# Side-chain swaps in a nanobody against a RES domain protein

The surface this nanobody covers, on a RES domain-containing protein from Balneolaceae, includes a largely hydrophobic helix ending in a histidine. Around it lie a loop bearing a tyrosine and a proline, a strand with two basic side chains, and a second short helix.

Target sequence: MEVFRITKSSYSRDLNGEGARRHGGRWNAVGTPMLYTSEHESLAALEVLAHISLASAPDDLALVAIHIPNPGKPRIIRPEQLPDHWRSYPASDELAEMGTQWIQSQDSLLLKVPSVLIPSEWNILINPGHPDFDTIDIREVRPFQFDDRLRN

Starting nanobody: QVQLQESGGGLVQAGSSLRLACAATGSTVSPSNMGWYRQAPGKQRGMVAIILGDLFINYADSVKGRFTISRDNAKNTVYLQMNSLKPEDTATYYCHAAIDELEGDYWETEHYWGQGTQVTVSS

In silico complex, binder last:
């Protein structure tokens, strides 16, 4: 199984979920490490576009392909299991509590969650504290840049 | 330090239109996200409409087809065109802005709120 994330090139080898632990995220409380990835490269790119104007996109981005040899049975949260406001911005604390409880449970290596941007597609959350975490590896790191035709 | 200034609220009859505006000042970096929230007496603050980056727009179900959010990035200003207003739209409307920065491999977000502008819709 392969999953994807986009980072600054200098952080492309970091899989420890430390940024999420320090700052919190949609699916984790501050203090809880979590590795955020997307099922598709295109979805990873769209997630960046929700944070930036293309005119001001960073020029030091990298795409990271992560190989998961033993994904096990992922935990899945489907849209119908979520509160009605789950796509809100700023993110609801309820989602961060759900993801934090999943981390603490050690239930699975992976959690599949719907993308706020494309709810029929999946973001893949990885528990850095799970016993099988050390089996994942970086398959590829390459420079990433948005196509110039997207820049107006 | 970002400051948000709302304008355009008021008292109107049902079926009327209003246009809210919110300008963000005090930062050299344009907000990543801007939007509108509202709070009626005795209720929780809820999302009305948001723009994420340049491209992604979400509306609350209760306002779809009646309200339109837009943004002028050159002015760091977000607008809410409110058509076919109902008494249920009566609330204090708050502007929200966020500045996102990629801290290596994670997005750090700072959130900013306006003071609010009152919209009252009489029947």
């Amino acid at each position: 199984m392969e999953v994807f994330r986009i980072t600054k090139s200098s952080y492309s080898r970091d899989l420890n979920g430390e940024g999420a632990r320090r700052h919190g995220g949609r699916w984790n409380a501050v203090g809880t490490p979590m590795l955020y990835t997307s099922e598709h490269e295109s979805l990873a790119a769209l997630e960046v576009l929700a944070h930036i104007s293309l005119a001001s996109a960073p020029d030091d981005l990298a795409l990271v392909a992560i190989h998961i040899p033993n994904p096990g049975k992922p935990r899945i949260i489907r849209p119908e299991q979520l509160p009605d406001h789950w796509r809100s911005y700023p993110a609801s604390d309820e989602l961060a509590e759900m993801g934090t409880q999943w981390i603490q449970s050690q239930d699975s290596l992976l959690l599949k969650v719907p993308s706020v941007l494309i709810p029929s597609e999946w973001n893949i959350l990885i528990n850095p504290g799970h016993p099988d975490f050390d089996t994942i590896d970086i398959r590829e790191v390459r420079p990433f840049q948005f196509d110039d035709r997207l820049r107006n | 330090q970002v400051q948000l200034q709302e304008s355009g609220g008021g008292l109107v009859q049902a079926g009327s239109s209003l246009r809210l505006a919110c300008a963000a000042t005090g930062s050299t970096v344009s907000p990543s996200n801007m939007g509108w929230y509202r709070q009626a007496p005795g209720k929780q603050r809820g999302m009305v409409a948001i723009i994420l980056g340049d491209l992604f727009i979400n509306y609350a179900d209760s306002v779809k087809g009646r309200f339109t959010i837009s943004r002028d990035n050159a002015k760091n200003t977000v607008y809410l065109q409110m058509n076919s207003l109902k008494p249920e739209d009566t609330a204090t409307y708050y502007c929200h802005a966020a500045i996102d920065e990629l801290e290596g491999d994670y997005w750090e977000t700072e959130h900013y709120w306006g003071q609010g502008t009152q919209v009252t819709v009489s029947s």

All structures here were predicted, and the binding outcomes were computed from their interfaces, not measured. Residues are numbered sequentially along each chain, not by an antibody scheme. Each variant was built on and compared with the current lead, initially the starting nanobody.

1. The swap p.Leu55Pro replaced a CDR2 leucine that only grazed target Leu49. This variant fell far short of the current lead in predicted binding and was dropped. It could not be placed confidently on the target. With so little contact to lose, the likelier problem was proline's rigid backbone distorting the loop.

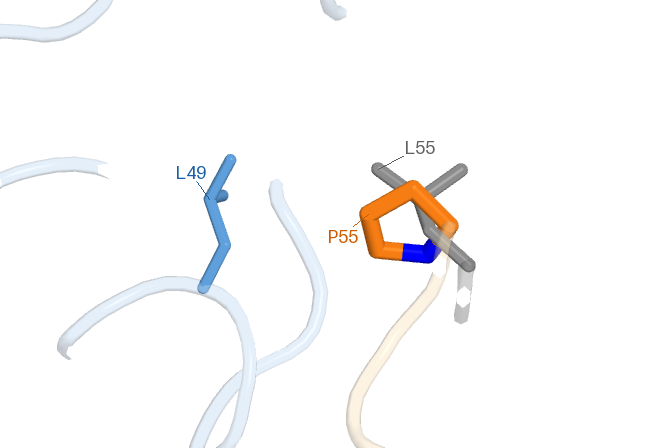
The p.Leu55Pro swap beside target Leu49, with the old side chain in gray, the new one in orange and the target in blue. These views use one predicted model apiece and draw its polar contacts as dashes; the discussion ignores those that don't recur across predictions.

2. In CDR3, p.Asp100Ser/p.Thr109Ile changed an aspartate that lay against and hydrogen-bonded to target His51, and a threonine that brushed target Tyr89. Modelling suggested better binding, and this became the current lead. Both new side chains touched those two target residues only lightly, so the contacts do not explain the gain. Shedding a partly buried charge may have helped, but neither swap was tested alone.

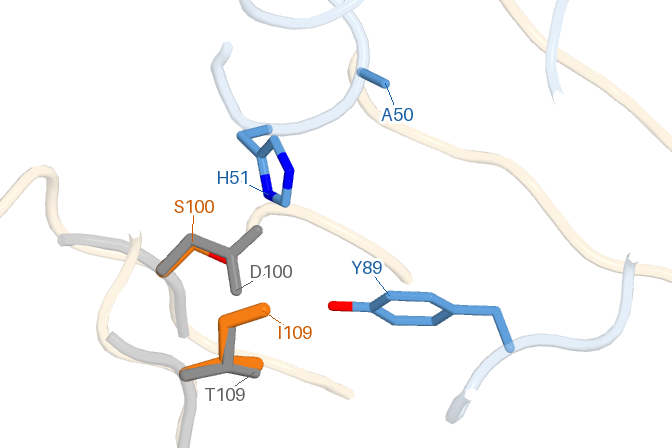
The p.Asp100Ser/p.Thr109Ile pair with target Ala50, His51 and Tyr89.

3. Next came p.Leu52Glu/p.Tyr106Ile. The CDR2 leucine had rested on target Ala50 and Tyr89, while the CDR3 tyrosine met target Gly19, Ala20 and Tyr36 and hydrogen-bonded to the Met34 backbone. Introducing both brought a decline in predicted binding, and neither was kept. Binder Glu52 scarcely reached the leucine's partners, binder Ile106 sat on target Gly19, Ala20 and His23, and binder Asp105 left target Tyr11. A charge on a nonpolar patch was a plausible cause, though the two effects could not be separated.

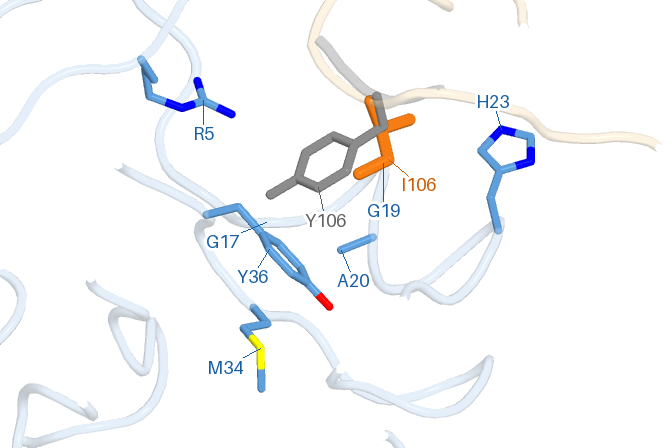
The p.Tyr106Ile swap among target residues including Gly19, Ala20, His23, Met34 and Tyr36.

4. In CDR1, p.Ser32Phe replaced a small serine nestled against target His51. The variant was predicted to underperform the current lead by a wide margin and was discarded. No reliable bound arrangement emerged, perhaps because a phenyl ring could not fit so close to the end of the target helix.

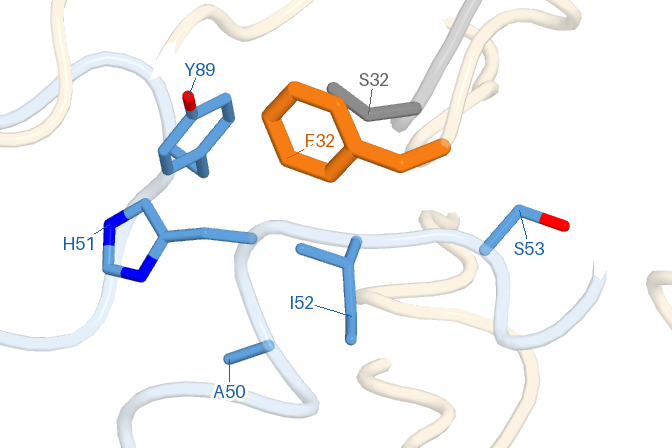
The p.Ser32Phe swap with target Ala50, His51, Ile52, Ser53 and Tyr89.

5. The CDR3 pair p.Ala98Ile/p.Trp107Phe altered an alanine touching target Tyr89 and a tryptophan covering target Val48, His51 and Ile52. The calculation pointed to much poorer binding, so the current lead stood. Binder Phe107 kept all three partners, but binder Ile98 had no consistent contact. Despite some new contacts elsewhere, binder Asn33 lost target Tyr89 and binder Phe56 lost target Leu49. The branched isoleucine may have disturbed the fit around the target tyrosine, and the smaller ring may also have contributed.

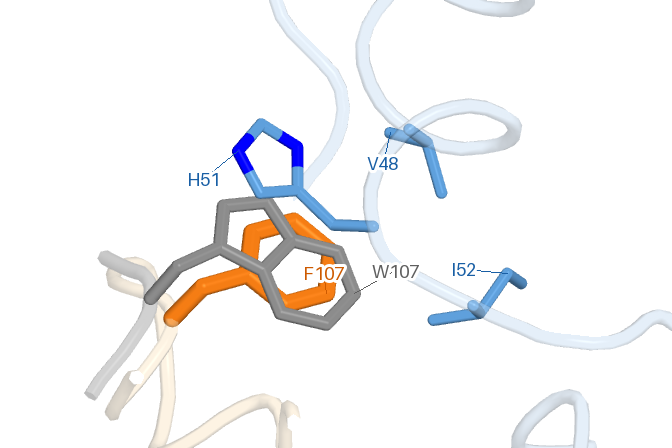
The p.Trp107Phe swap against target Val48, His51 and Ile52.

6. With p.Asn33His, CDR1 exchanged an asparagine that both pressed against and hydrogen-bonded to target Tyr89. The result was a decline in predicted binding, and the swap was set aside. The histidine still touched that tyrosine but bonded to the target Ala50 backbone instead, while binder Ser100 and Ile109 gained contacts with target His51. The bulkier ring may have fitted less comfortably, though the contacts showed no clear defect.

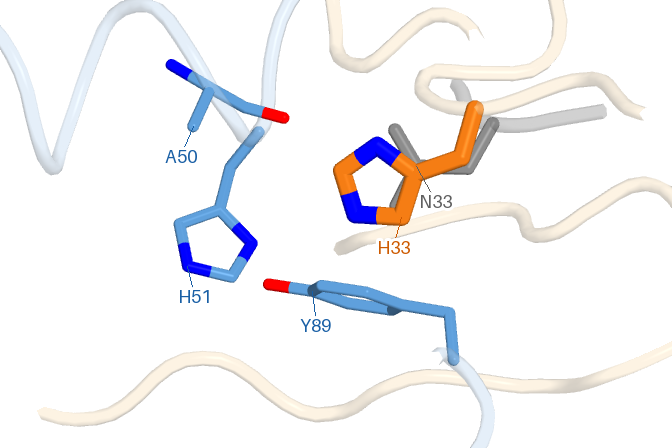
The p.Asn33His swap near target Ala50, His51 and Tyr89.

7. The swap p.Leu102Ala shortened a CDR3 leucine lying against target Lys8. This variant trailed far behind the current lead in modelled binding and was dropped. Alanine still reached the lysine, but the backbone hydrogen bond between binder Gly104 and target Lys8 disappeared. Binder Asp105 also left target Tyr11 and bonded to the target Gly19 backbone. The leucine probably helped position the loop along the target strand.

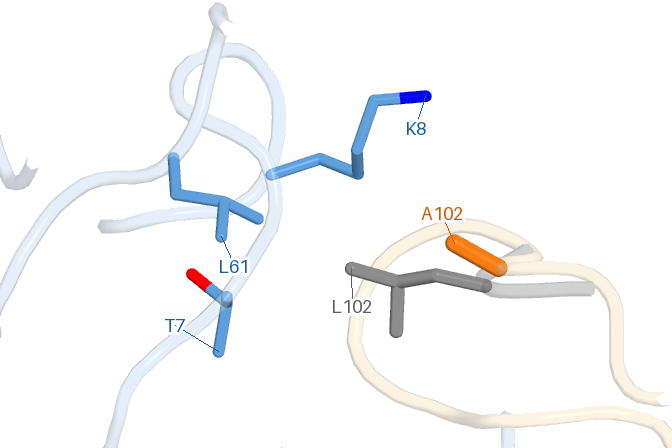
The p.Leu102Ala swap with target Thr7, Lys8 and Leu61.

8. Back in CDR1, p.Asn33Gly removed the side chain that touched and hydrogen-bonded to target Tyr89. Modelling suggested essentially unchanged binding, and the current lead kept its asparagine. Glycine made no lasting contact and binder Asp105 lost target Tyr11, but binder Ser100 and Ile109 engaged target His51. The asparagine's hydrogen bond therefore seemed dispensable, with empty space tolerated better than histidine's bulk.

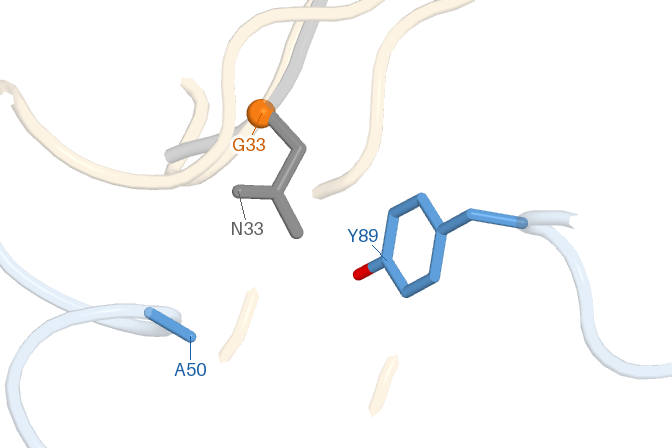
The p.Asn33Gly swap beside target Ala50 and Tyr89.

9. The pair p.Ser32Tyr/p.Leu102Pro changed the CDR1 serine on target His51 and the CDR3 leucine on target Lys8. Together they produced a steep decline in predicted binding and were discarded. The model found no trustworthy placement for the nanobody. Aromatic crowding at the first position or a distorted loop at the second would each fit the earlier single swaps.

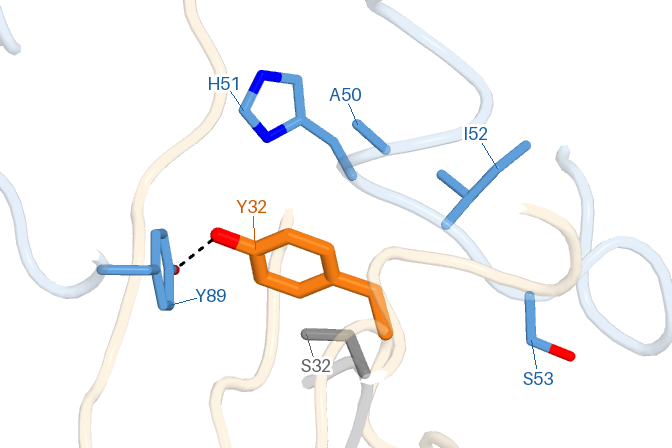
The p.Ser32Tyr swap with target Ala50, His51, Ile52, Ser53 and Tyr89.

10. In CDR2, p.Phe56Gly removed a ring seated among target Leu46, Leu49, Ala50 and Leu117. The variant greatly underperformed the current lead in computed binding and was not kept. Its position on the target was uncertain. Glycine presumably left this hydrophobic patch uncovered and may have loosened the loop too.

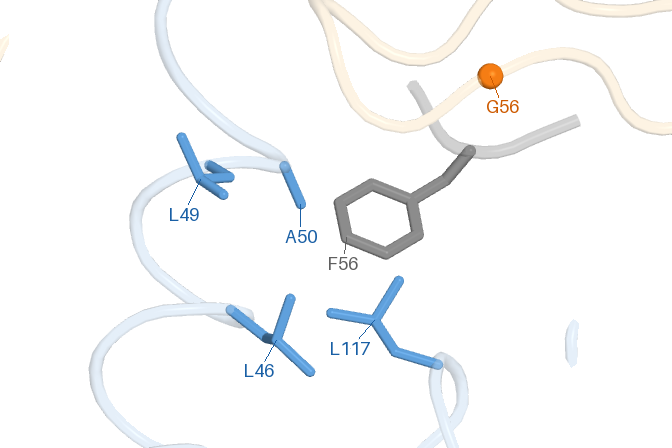
The p.Phe56Gly swap at target Leu46, Leu49, Ala50 and Leu117.

11. The swap p.Asn58Ile replaced a CDR2 asparagine in glancing contact with target Arg87. The prediction indicated better binding, making this the current lead. Isoleucine settled against the arginine, plausibly using the nonpolar stretch of that long side chain. Elsewhere, binder Asn33 hydrogen-bonded to the target Ala50 backbone, binder Leu102 reached target Thr7, and binder Tyr106 gave up target Ala20 while bonding to target His23.

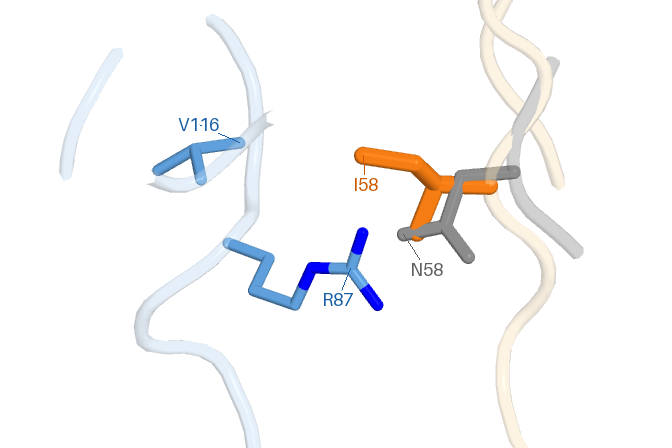
The p.Asn58Ile swap near target Arg87 and Val116.

12. Also in CDR2, p.Ile50Leu/p.Phe56Tyr changed an isoleucine on target Ser88 and Tyr89 and the phenylalanine on the target's leucine-rich patch. Introducing them lowered predicted binding, so the current lead stayed. Binder Leu50 retained only target Tyr89, and binder Tyr56 only target Leu117, adding a hydrogen bond to its backbone. Binder Met47, Gly53 and Ile58 lost their respective contacts with target Ser88, Ala50 and Arg87. The added hydroxyl may have drawn the ring off its patch, although either swap could have shifted the loop.

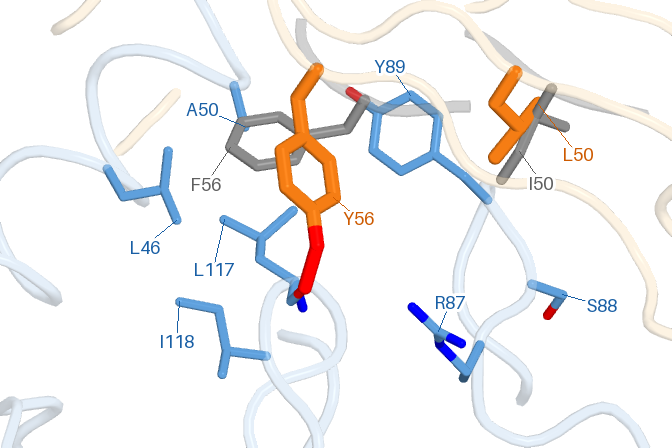
The p.Ile50Leu/p.Phe56Tyr pair among target residues including Ala50, Arg87, Ser88, Tyr89 and Leu117.

13. With p.Phe56Asn, a small polar amide replaced the same ring on target Leu46, Leu49, Ala50 and Leu117. This variant was predicted to bind less well than the current lead and was dropped. Asparagine reached only target Leu117, again suggesting that the patch called for a large nonpolar side chain.

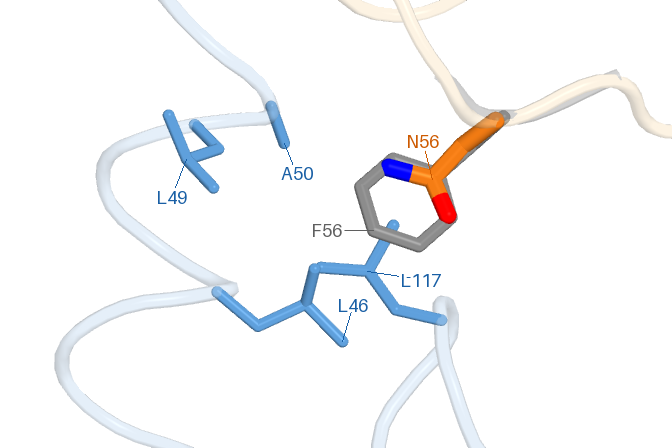
The p.Phe56Asn swap at target Leu46, Leu49, Ala50 and Leu117.

14. In CDR3, p.Trp107Pro replaced the tryptophan spanning target Val48, His51 and Ile52. Modelling suggested poorer binding, and the tryptophan stayed. Proline touched only target His51. Although some contacts formed elsewhere, binder Ser32 and Gly53 lost hydrogen bonds to the target helix's backbone, and binder Leu102 left target Thr7. The broad indole had probably both covered nonpolar surface and steadied the surrounding loops.

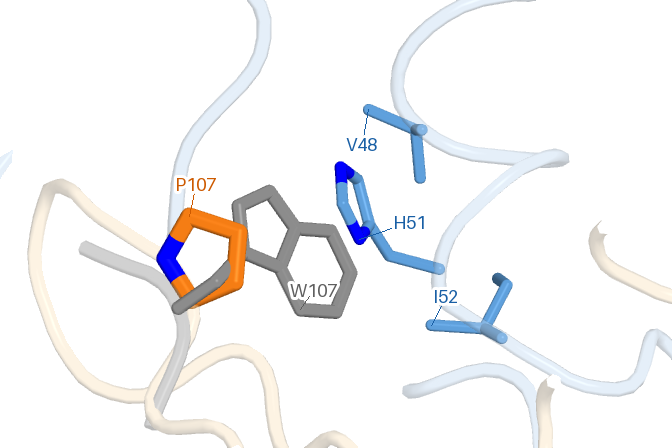
The p.Trp107Pro swap with target Val48, His51 and Ile52.

15. The swap p.Tyr106Ala trimmed the CDR3 tyrosine, which by then lay on target Gly19 and His23 and hydrogen-bonded to the latter. Introducing it improved predicted binding, and it joined the current lead. Alanine kept the contact with target Gly19, and binder Glu108 came to rest on target His23, although binder Gly53 lost its backbone bond to target Ala50. A smaller residue may have let the loop sit more easily against the short helix.

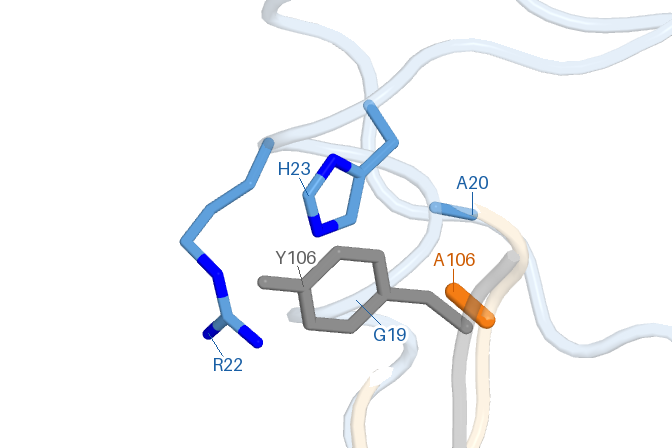
The p.Tyr106Ala swap beside target Gly19, Ala20, Arg22 and His23.

The best design overall carried p.Asn58Ile/p.Asp100Ser/p.Tyr106Ala/p.Thr109Ile. It was predicted to bind far better than the starting nanobody, with a confidently modelled interface.

Final nanobody: QVQLQESGGGLVQAGSSLRLACAATGSTVSPSNMGWYRQAPGKQRGMVAIILGDLFIIYADSVKGRFTISRDNAKNTVYLQMNSLKPEDTATYYCHAAISELEGDAWEIEHYWGQGTQVTVSS

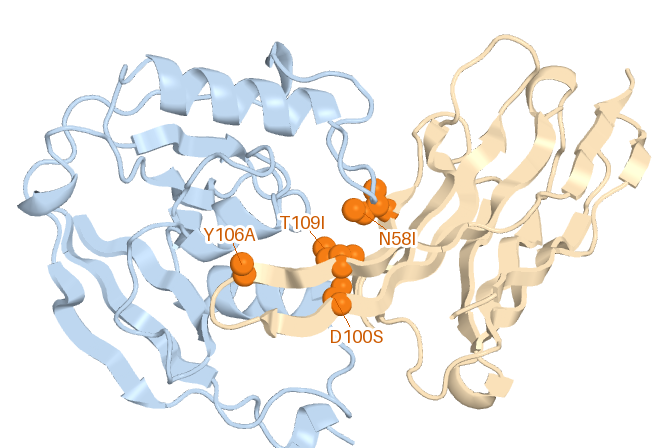
The whole final complex, with the target in pale blue, the binder in pale orange and the side chains that differ from the start as orange spheres.

The predictions favored a binder that covers this target's hydrophobic surface, with binder Phe56 on the leucine-rich patch and binder Trp107 across target Val48, His51 and Ile52. Target Tyr89 and Pro90 were cradled by a group including binder Tyr37, Leu52, His96, Ala98 and His111. Along the target strand, the preferred arrangement had binder Leu102 and the Gly104 backbone on target Lys8, and a salt bridge from binder Asp105 to target Arg5.

Elsewhere on the binder, the predictions favored nonpolar isoleucine at 58, small residues at 32 and 106, asparagine or glycine at 33, and Ser100 together with Ile109. They argued against aromatic bulk at 32, histidine at 33, a shortened side chain at 102, smaller or more polar residues at 56, and proline at the loop positions where it was tried.